The target is the iron-sulfur cluster assembly protein CyaY from Burkholderiales.

Target sequence: MTDLEFLNLAELLLRHVEASCDRFNDETDADIDAQRAGGMVTLSFANGSQIVLNQQKPLHEMWLAAKSGGYHFKWQEGAWTDTKGQGEMLQILSREASAQSGLSLAF

Starting nanobody, numbered sequentially along the chain: QVQLQESGGGLVQPGGSLRLSCAASGDVSSIIIMGWYRQSPGKQRELVATIYSSGNALHVYSVKGRFTISRENAKNAWYLQMNSLKPEDTGVYYCHAYLRSGRHSWGQGTQVTVSS

Structure prediction before any mutation:
Amino acid sequence: MTDLEFLNLAELLLRHVEASCDRFNDETDADIDAQRAGGMVTLSFANGSQIVLNQQKPLHEMWLAAKSGGYHFKWQEGAWTDTKGQGEMLQILSREASAQSGLSLAF
Amino acid sequence: QVQLQESGGGLVQPGGSLRLSCAASGDVSSIIIMGWYRQSPGKQRELVATIYSSGNALHVYSVKGRFTISRENAKNAWYLQMNSLKPEDTGVYYCHAYLRSGRHSWGQGTQVTVSS
């Protein structure tokens, strides 16, 4: 994987996360503030907690920091797979955002 | 479970066009990422284009501007419109789905041959 391939796939993921938050805000009372800064998206929930997703270009990894802890992902066969085998990035993000919002959210 | 079936491959001259189709059946609403991959003999599969359920899409550099991934929701079908085809586009094209359950599904592939 080249740096350009990584950055393009990471950008695609972050756009999907932003679009999902817009959908949740339209369809539910989630009121998730998604703020983008380059290769980073910060999700802020009504209870004051956050989830942060950011690129780690030197590793070709996407990182996720949630209330429960930190997760690292690599692109493998069409998905962002956790480096420790804990699942896929959107599965983990959905679980953590659901816990932090008190709603059932599927990214 | 989701089943995928590709169609639309064939033999085409350089500069020509093909439209690949991927028909999905089963738990189609659980698909969150779709992709088209291609494989030349003796090489690993490579990503060509991918699209999230949000509609956000990416095409790899070698096909950007020539290929377009799209979805037709009413038919549970995804497409790869391939224009300005080149001999290096020759290969077996696979449809891939990543499901919300964490499962992957692959089609059986359709051959694309670009030759004079």
């Amino acid at each position: 994987m080249t740096d350009l391939e990584f950055l393009n796939l990471a950008e695609l993921l972050l756009r999907h996360v932003e679009a999902s938050c817009d959908r949740f805000n339209d369809e539910t009372d989630a009121d998730i503030d998604a703020q983008r800064a380059g290769g980073m998206v910060t999700l802020s929930f009504a209870n004051g907690s956050q989830i942060v997703l950011n690129q780690q270009k030197p590793l070709h990894e996407m990182w996720l920091a949630a209330k429960s802890g930190g997760y690292h992902f690599k692109w493998q066969e069409g998905a962002w797979t956790d480096t420790k085998g804990q699942g896929e990035m959107l599965q983990i993000l959905s679980r953590e955002a659901s816990a932090q919002s008190g709603l059932s959210l599927a990214f | 479970q989701v089943q995928l079936q590709e169609s639309g491959g064939g033999l085409v001259q350089p500069g020509g066009s093909l439209r690949l189709s991927c028909a999905a059946s089963g738990d189609v609403s659980s698909i969150i990422i779709m992709g088209w991959y291609r494989q030349s003999p003796g090489k690993q599969r490579e990503l060509v284009a991918t699209i999230y359920s949000s509609g956000n899409a990416l095409h790899v550099y070698s096909v950007k501007g020539r290929f377009t991934i799209s979805r037709e929701n009413a038919k549970n079908a995804w497409y790869l419109q391939m224009n300005s085809l080149k001999p290096e586009d020759t290969g077996v094209y696979y449809c891939h789905a990543y499901l919300r359950s964490g499962r992957h599904s692959w089609g059986q592939g359709t051959q694309v041959t670009v030759s004079s």

All structures and outcomes here are computed rather than measured, with binding predicted from a model's assessment of the interface.

## Position 102

What does G to A at position 102, in the binder's CDR3, do? Predicted affinity holds about level. Like the glycine, the alanine only grazes target Q91, so its methyl group finds little to pack against. Binder S101 loses its backbone hydrogen bond to Q91, at no apparent net cost. The starting design remains the running best.

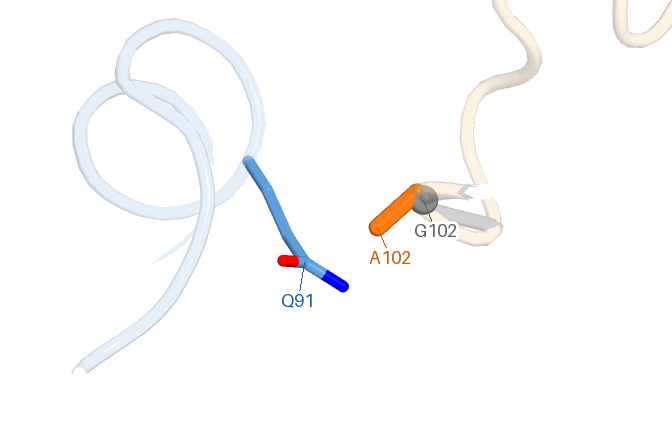
G to A at position 102 beside target Q91, with the old side chain gray, the new one orange and the target blue. Only one of the repeated predictions is pictured each time, with dashes for its possible hydrogen bonds; the description keeps to bonds found in a majority of the models.

## Position 52

How does Y to F at position 52, in CDR2, fare? Predicted affinity falls, and the tyrosine stays. Both rings pack against target L12, L13, H16 and L90, a largely hydrophobic helical patch, and binder Y98 even gains a hydrogen bond to target Q91. The swap removes only a hydroxyl, so that group seems to matter, though the contacts do not show why.

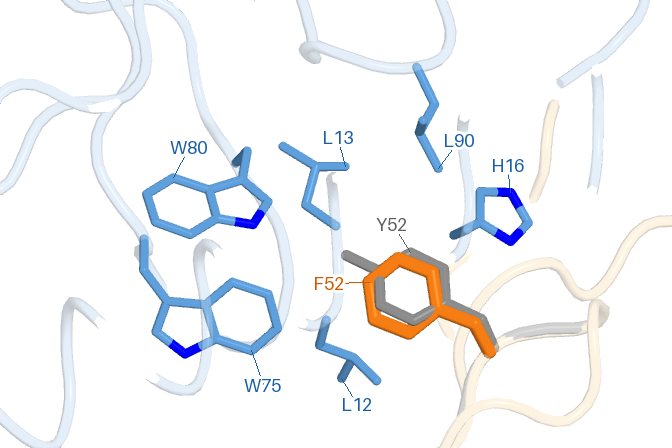
Y to F at position 52, among target L12, L13, H16, W75, W80 and L90.

## Position 98

What follows from Y to T at position 98, in CDR3? Predicted affinity rises, making this variant the running best. The tyrosine rests against target A79 and E88, whereas the threonine hydrogen-bonds to the backbone of target G78. A short polar side chain may fit this loop better than a bulky ring. The gain comes even though binder R100 loses its backbone hydrogen bond to target Q91.

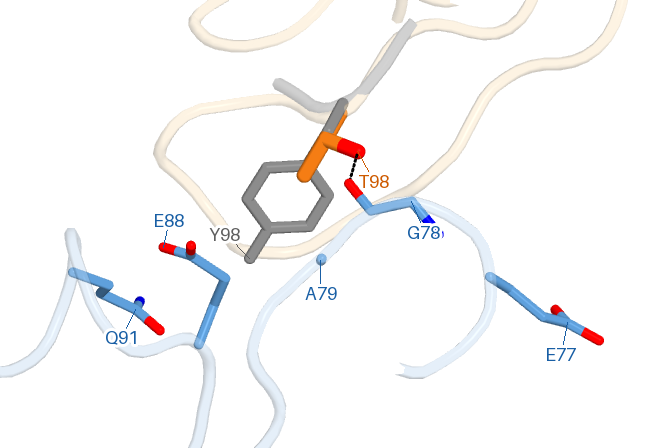
Y to T at position 98, with target E77, G78, A79, E88 and Q91.

## Positions 52 and 96

What happens with Y to Q at position 52 and H to K at position 96 together? Predicted affinity falls sharply, and the variant cannot be placed reliably on the target. In the running best, binder Y52 covers the leucine-rich patch, while H96 in CDR3 lies against target G78 and hydrogen-bonds to the backbone of E77. Losing the aromatic ring is a plausible cause, but the lysine may contribute too. Neither swap is kept.

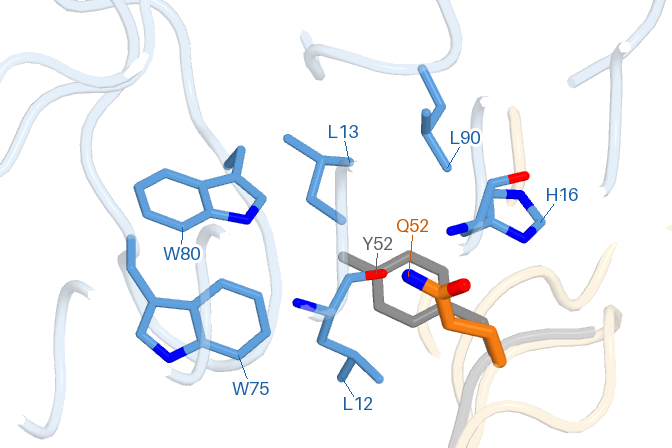
Y to Q at position 52, laid onto the earlier design's pose, with target L12, L13, H16 and L90.

## Positions 33 and 101

How does the binder respond to I to P at position 33, in CDR1, plus S to G at position 101, in CDR3? There is a large fall in predicted affinity, so both are dropped. The isoleucine lightly touches target G78, A79 and E88, while the proline makes no lasting contact. The serine's backbone hydrogen bond to target Q91 gives way to faint contacts around Q91, S94 and A106.

Binder L58 also loses its packing on target L12, and binder R100 its packing on A106. Proline restricts a backbone and glycine loosens it, so either could be unsettling the loops.

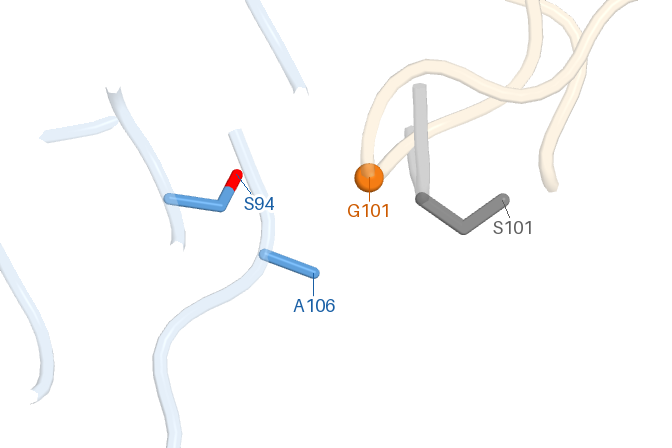
S to G at position 101, with the old binder laid onto the new pose, near target S94 and A106.

## Position 101

What about S to Y at position 101 on its own? Predicted affinity falls, and the serine is retained. The tyrosine packs against target Q91, but the hydrogen bond from the binder's backbone to that residue disappears. As with glycine, replacing the serine loses this bond, which suggests that serine supports a local shape suited to Q91.

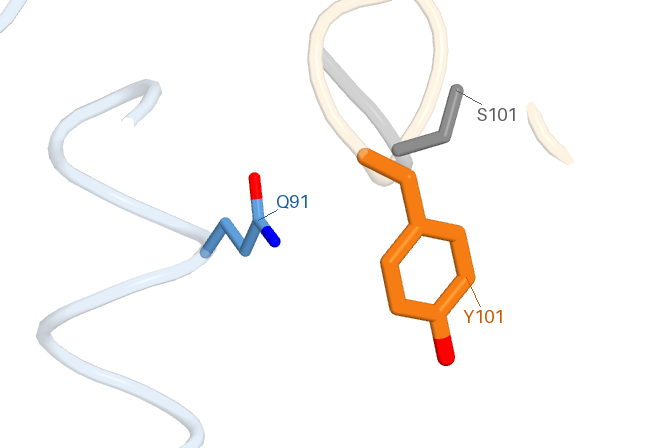
S to Y at position 101, next to target Q91.

## Position 104

What is the effect of H to S at position 104, in CDR3? Predicted affinity rises, and the swap joins T98 in the running best. The histidine hydrogen-bonds to the backbone of target E77, while the serine has no consistent contact with the target. The contacts therefore do not explain the gain, although a smaller residue might let the loop settle more comfortably.

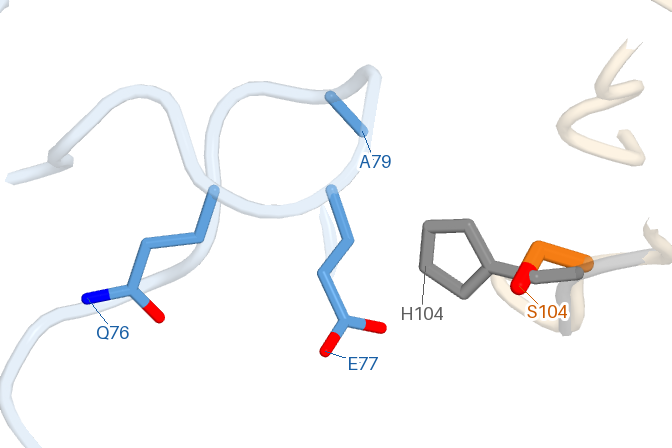
H to S at position 104, near target Q76, E77 and A79.

## Position 54

Where does S to L at position 54, in CDR2, lead? Predicted affinity barely moves, so the running best stands. The serine both packs against and hydrogen-bonds to target H16. Leucine gives up the bond but reaches along the helix to A19 and S20, while binder N56 loses its packing on target R15. The gains and losses appear to cancel.

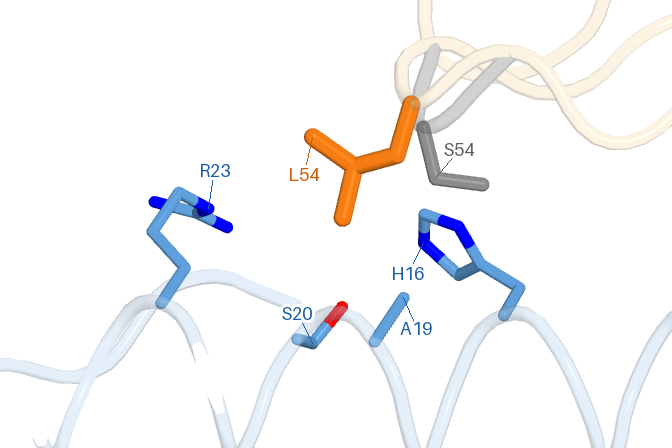
S to L at position 54, with target H16, A19, S20 and R23.

## Positions 33 and 56

What comes of pairing I to L at position 33 with N to V at position 56, in CDR2? Predicted affinity rises, and both swaps enter the running best. The isoleucine packs on target A79, whereas the leucine lies against W75 and G78. The asparagine packs only on target R15, whereas the valine also meets L12 and H16. Binder T98 loses its packing against target A79.

Valine plausibly extends the hydrophobic cover of the helix, and leucine's different branching may help it reach the tryptophan. Since the swaps arrive together, neither can take the credit alone.

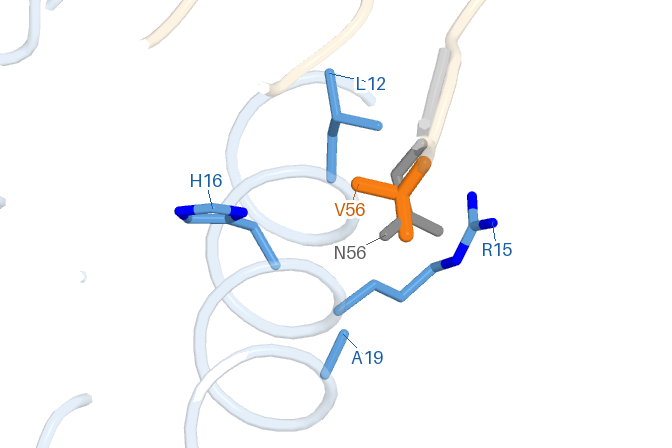
N to V at position 56, with target L12, R15, H16 and A19.

## Position 53

How does S to D at position 53, in CDR2, turn out? Predicted affinity is much the same, and the swap is not kept. The serine skims target H16 and F107, and the aspartate skims only H16, so the new charge finds no firm partner. Binder R100 gains a hydrogen bond to the backbone of target F107, without a clear benefit.

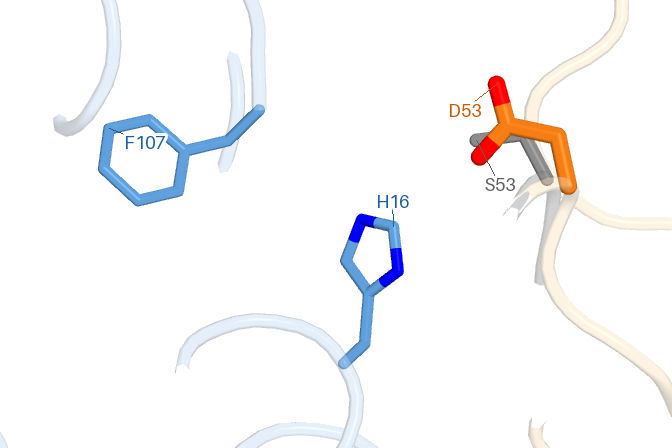
S to D at position 53, near target H16 and F107.

## Positions 52 and 102

What results from Y to N at position 52 combined with G to N at position 102? Predicted affinity falls steeply, with no dependable bound arrangement, and both swaps are discarded. Binder G102 only brushes target E88 in the running best, while Y52 is packed against L12, L13, H16 and L90. A small polar amide seems a poor substitute for that ring, though this pair cannot separate the two effects.

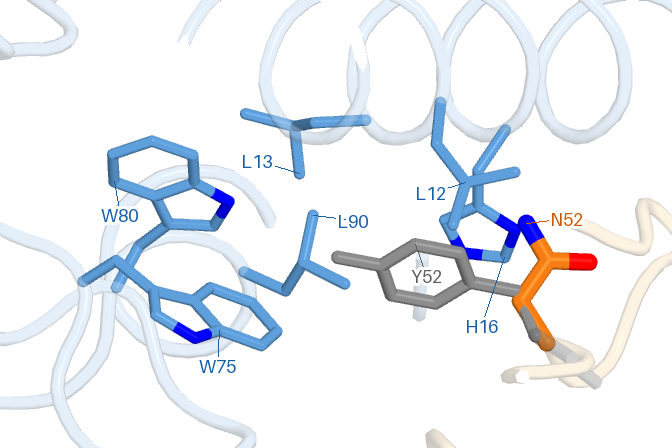
Y to N at position 52, laid onto the earlier design's pose, with target L12, L13, H16 and L90.

## Position 57

What does A to K at position 57, in CDR2, do? It leaves predicted affinity essentially unchanged, and the alanine stays. Both residues make only glancing contact with target L12 and R15. Lysine's length and positive charge seem to make little difference, probably because this position sits at the rim of the interface.

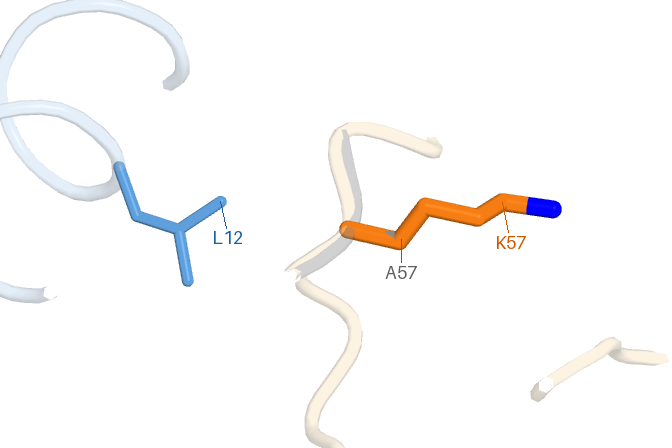
A to K at position 57, near target L12.

## Position 102

How does G to S at position 102 fare? Predicted affinity stays about where it is, as does the running best. Where glycine hardly reaches target E88, serine hydrogen-bonds to that residue's backbone and to Q91. Polar groups must give up bonds to water to pair with each other, which may be why these new contacts bring no clear gain.

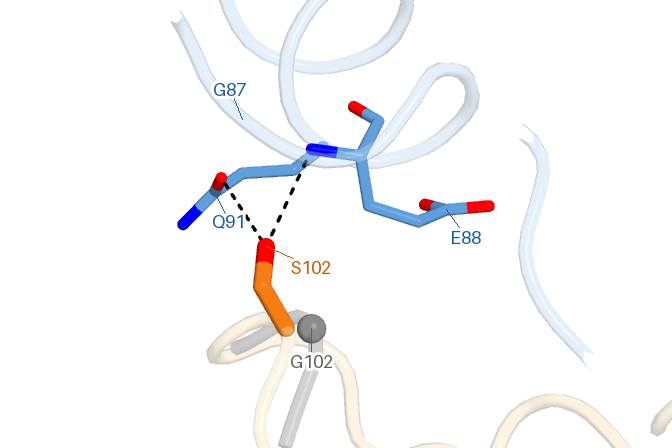
G to S at position 102, with target G87, E88 and Q91.

## Position 57

What happens with A to Y at position 57? No real change in predicted affinity follows, and the swap is set aside. Despite its size, tyrosine only grazes target L12 and R15, just as alanine does. Elsewhere, binder Y37 and W106 gain packing against target E77, to little effect. Together with the lysine variant, this suggests a tolerant position.

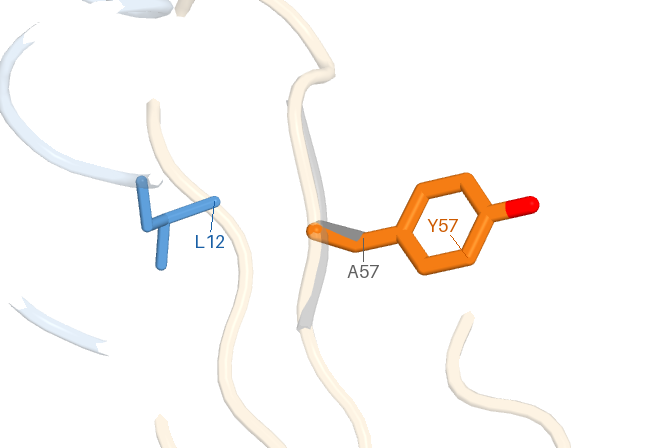
A to Y at position 57, near target L12.

## Position 100

What is the effect of R to Y at position 100, in CDR3? Predicted affinity is roughly steady, so the arginine remains. It touches target Q91, A106 and F107 only lightly. The tyrosine packs on S94 and A106, and hydrogen-bonds to S94 and the backbone of F107. The contacts do not explain why this closer engagement brings no advantage.

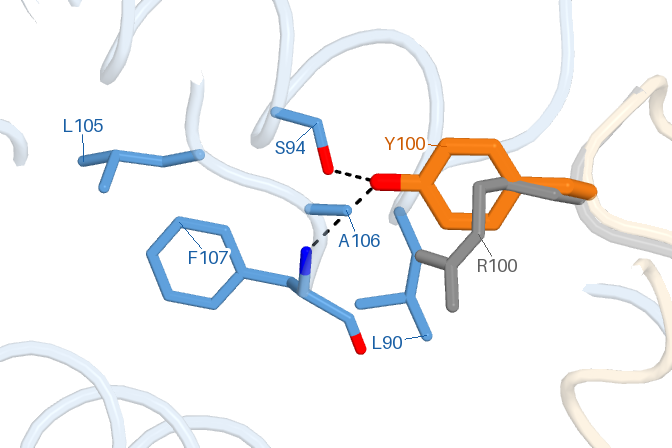
R to Y at position 100, with target L90, S94, L105, A106 and F107.

## Position 52

What follows from Y to G at position 52? Predicted affinity falls a long way, no trustworthy placement emerges, and the tyrosine is kept. Glycine has no side chain to cover target L12, L13, H16 and L90. This single swap points to Y52 as an anchor, and it suggests that losing the ring could also account for the glutamine and asparagine results.

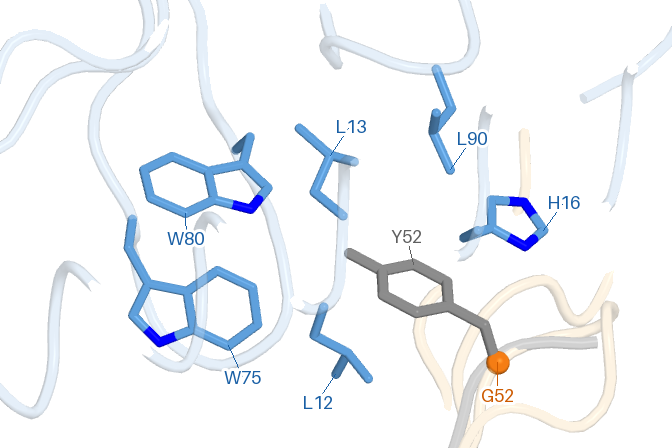
Y to G at position 52, laid onto the earlier design's pose, with target L12, L13, H16 and L90.

## What the predictions favor

The best design overall carries I to L at position 33, N to V at position 56, Y to T at position 98 and H to S at position 104. Its predicted affinity is far above that of the starting design, and its interface is modelled with confidence.

Final sequence: QVQLQESGGGLVQPGGSLRLSCAASGDVSSIILMGWYRQSPGKQRELVATIYSSGVALHVYSVKGRFTISRENAKNAWYLQMNSLKPEDTGVYYCHATLRSGRSSWGQGTQVTVSS

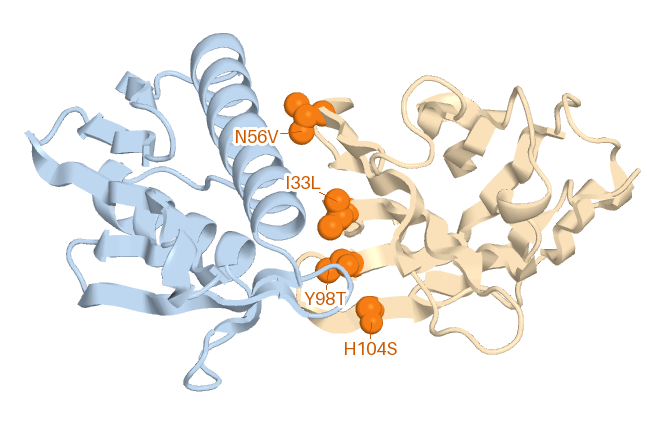
The whole final complex, with the target pale blue, the binder pale orange and the side chains that differ from the start as orange spheres.

Above all, the predictions favor tyrosine at binder position 52, against target L12, L13, H16 and L90. Around it, they favor aliphatic side chains: binder I32 on target L90, V56 on L12, R15 and H16, and L58 on N8, L9 and L12. Binder L33 adds packing on target W75 and G78, though its benefit is seen only together with V56. Binder S54 hydrogen-bonds to target H16, but leucine does about as well there.

In CDR3, the predictions favor small polar residues: T98 bonding to the backbone of target G78, S101 holding target Q91 through its own backbone, and serine in place of histidine at 104. Binder positions 53, 57, 100 and 102 tolerate the single swaps tried, but extra contacts there bring no clear predicted gain.

The changes to avoid are replacing Y52, even with phenylalanine, putting tyrosine at 98 or 101, and combining proline at 33 with glycine at 101.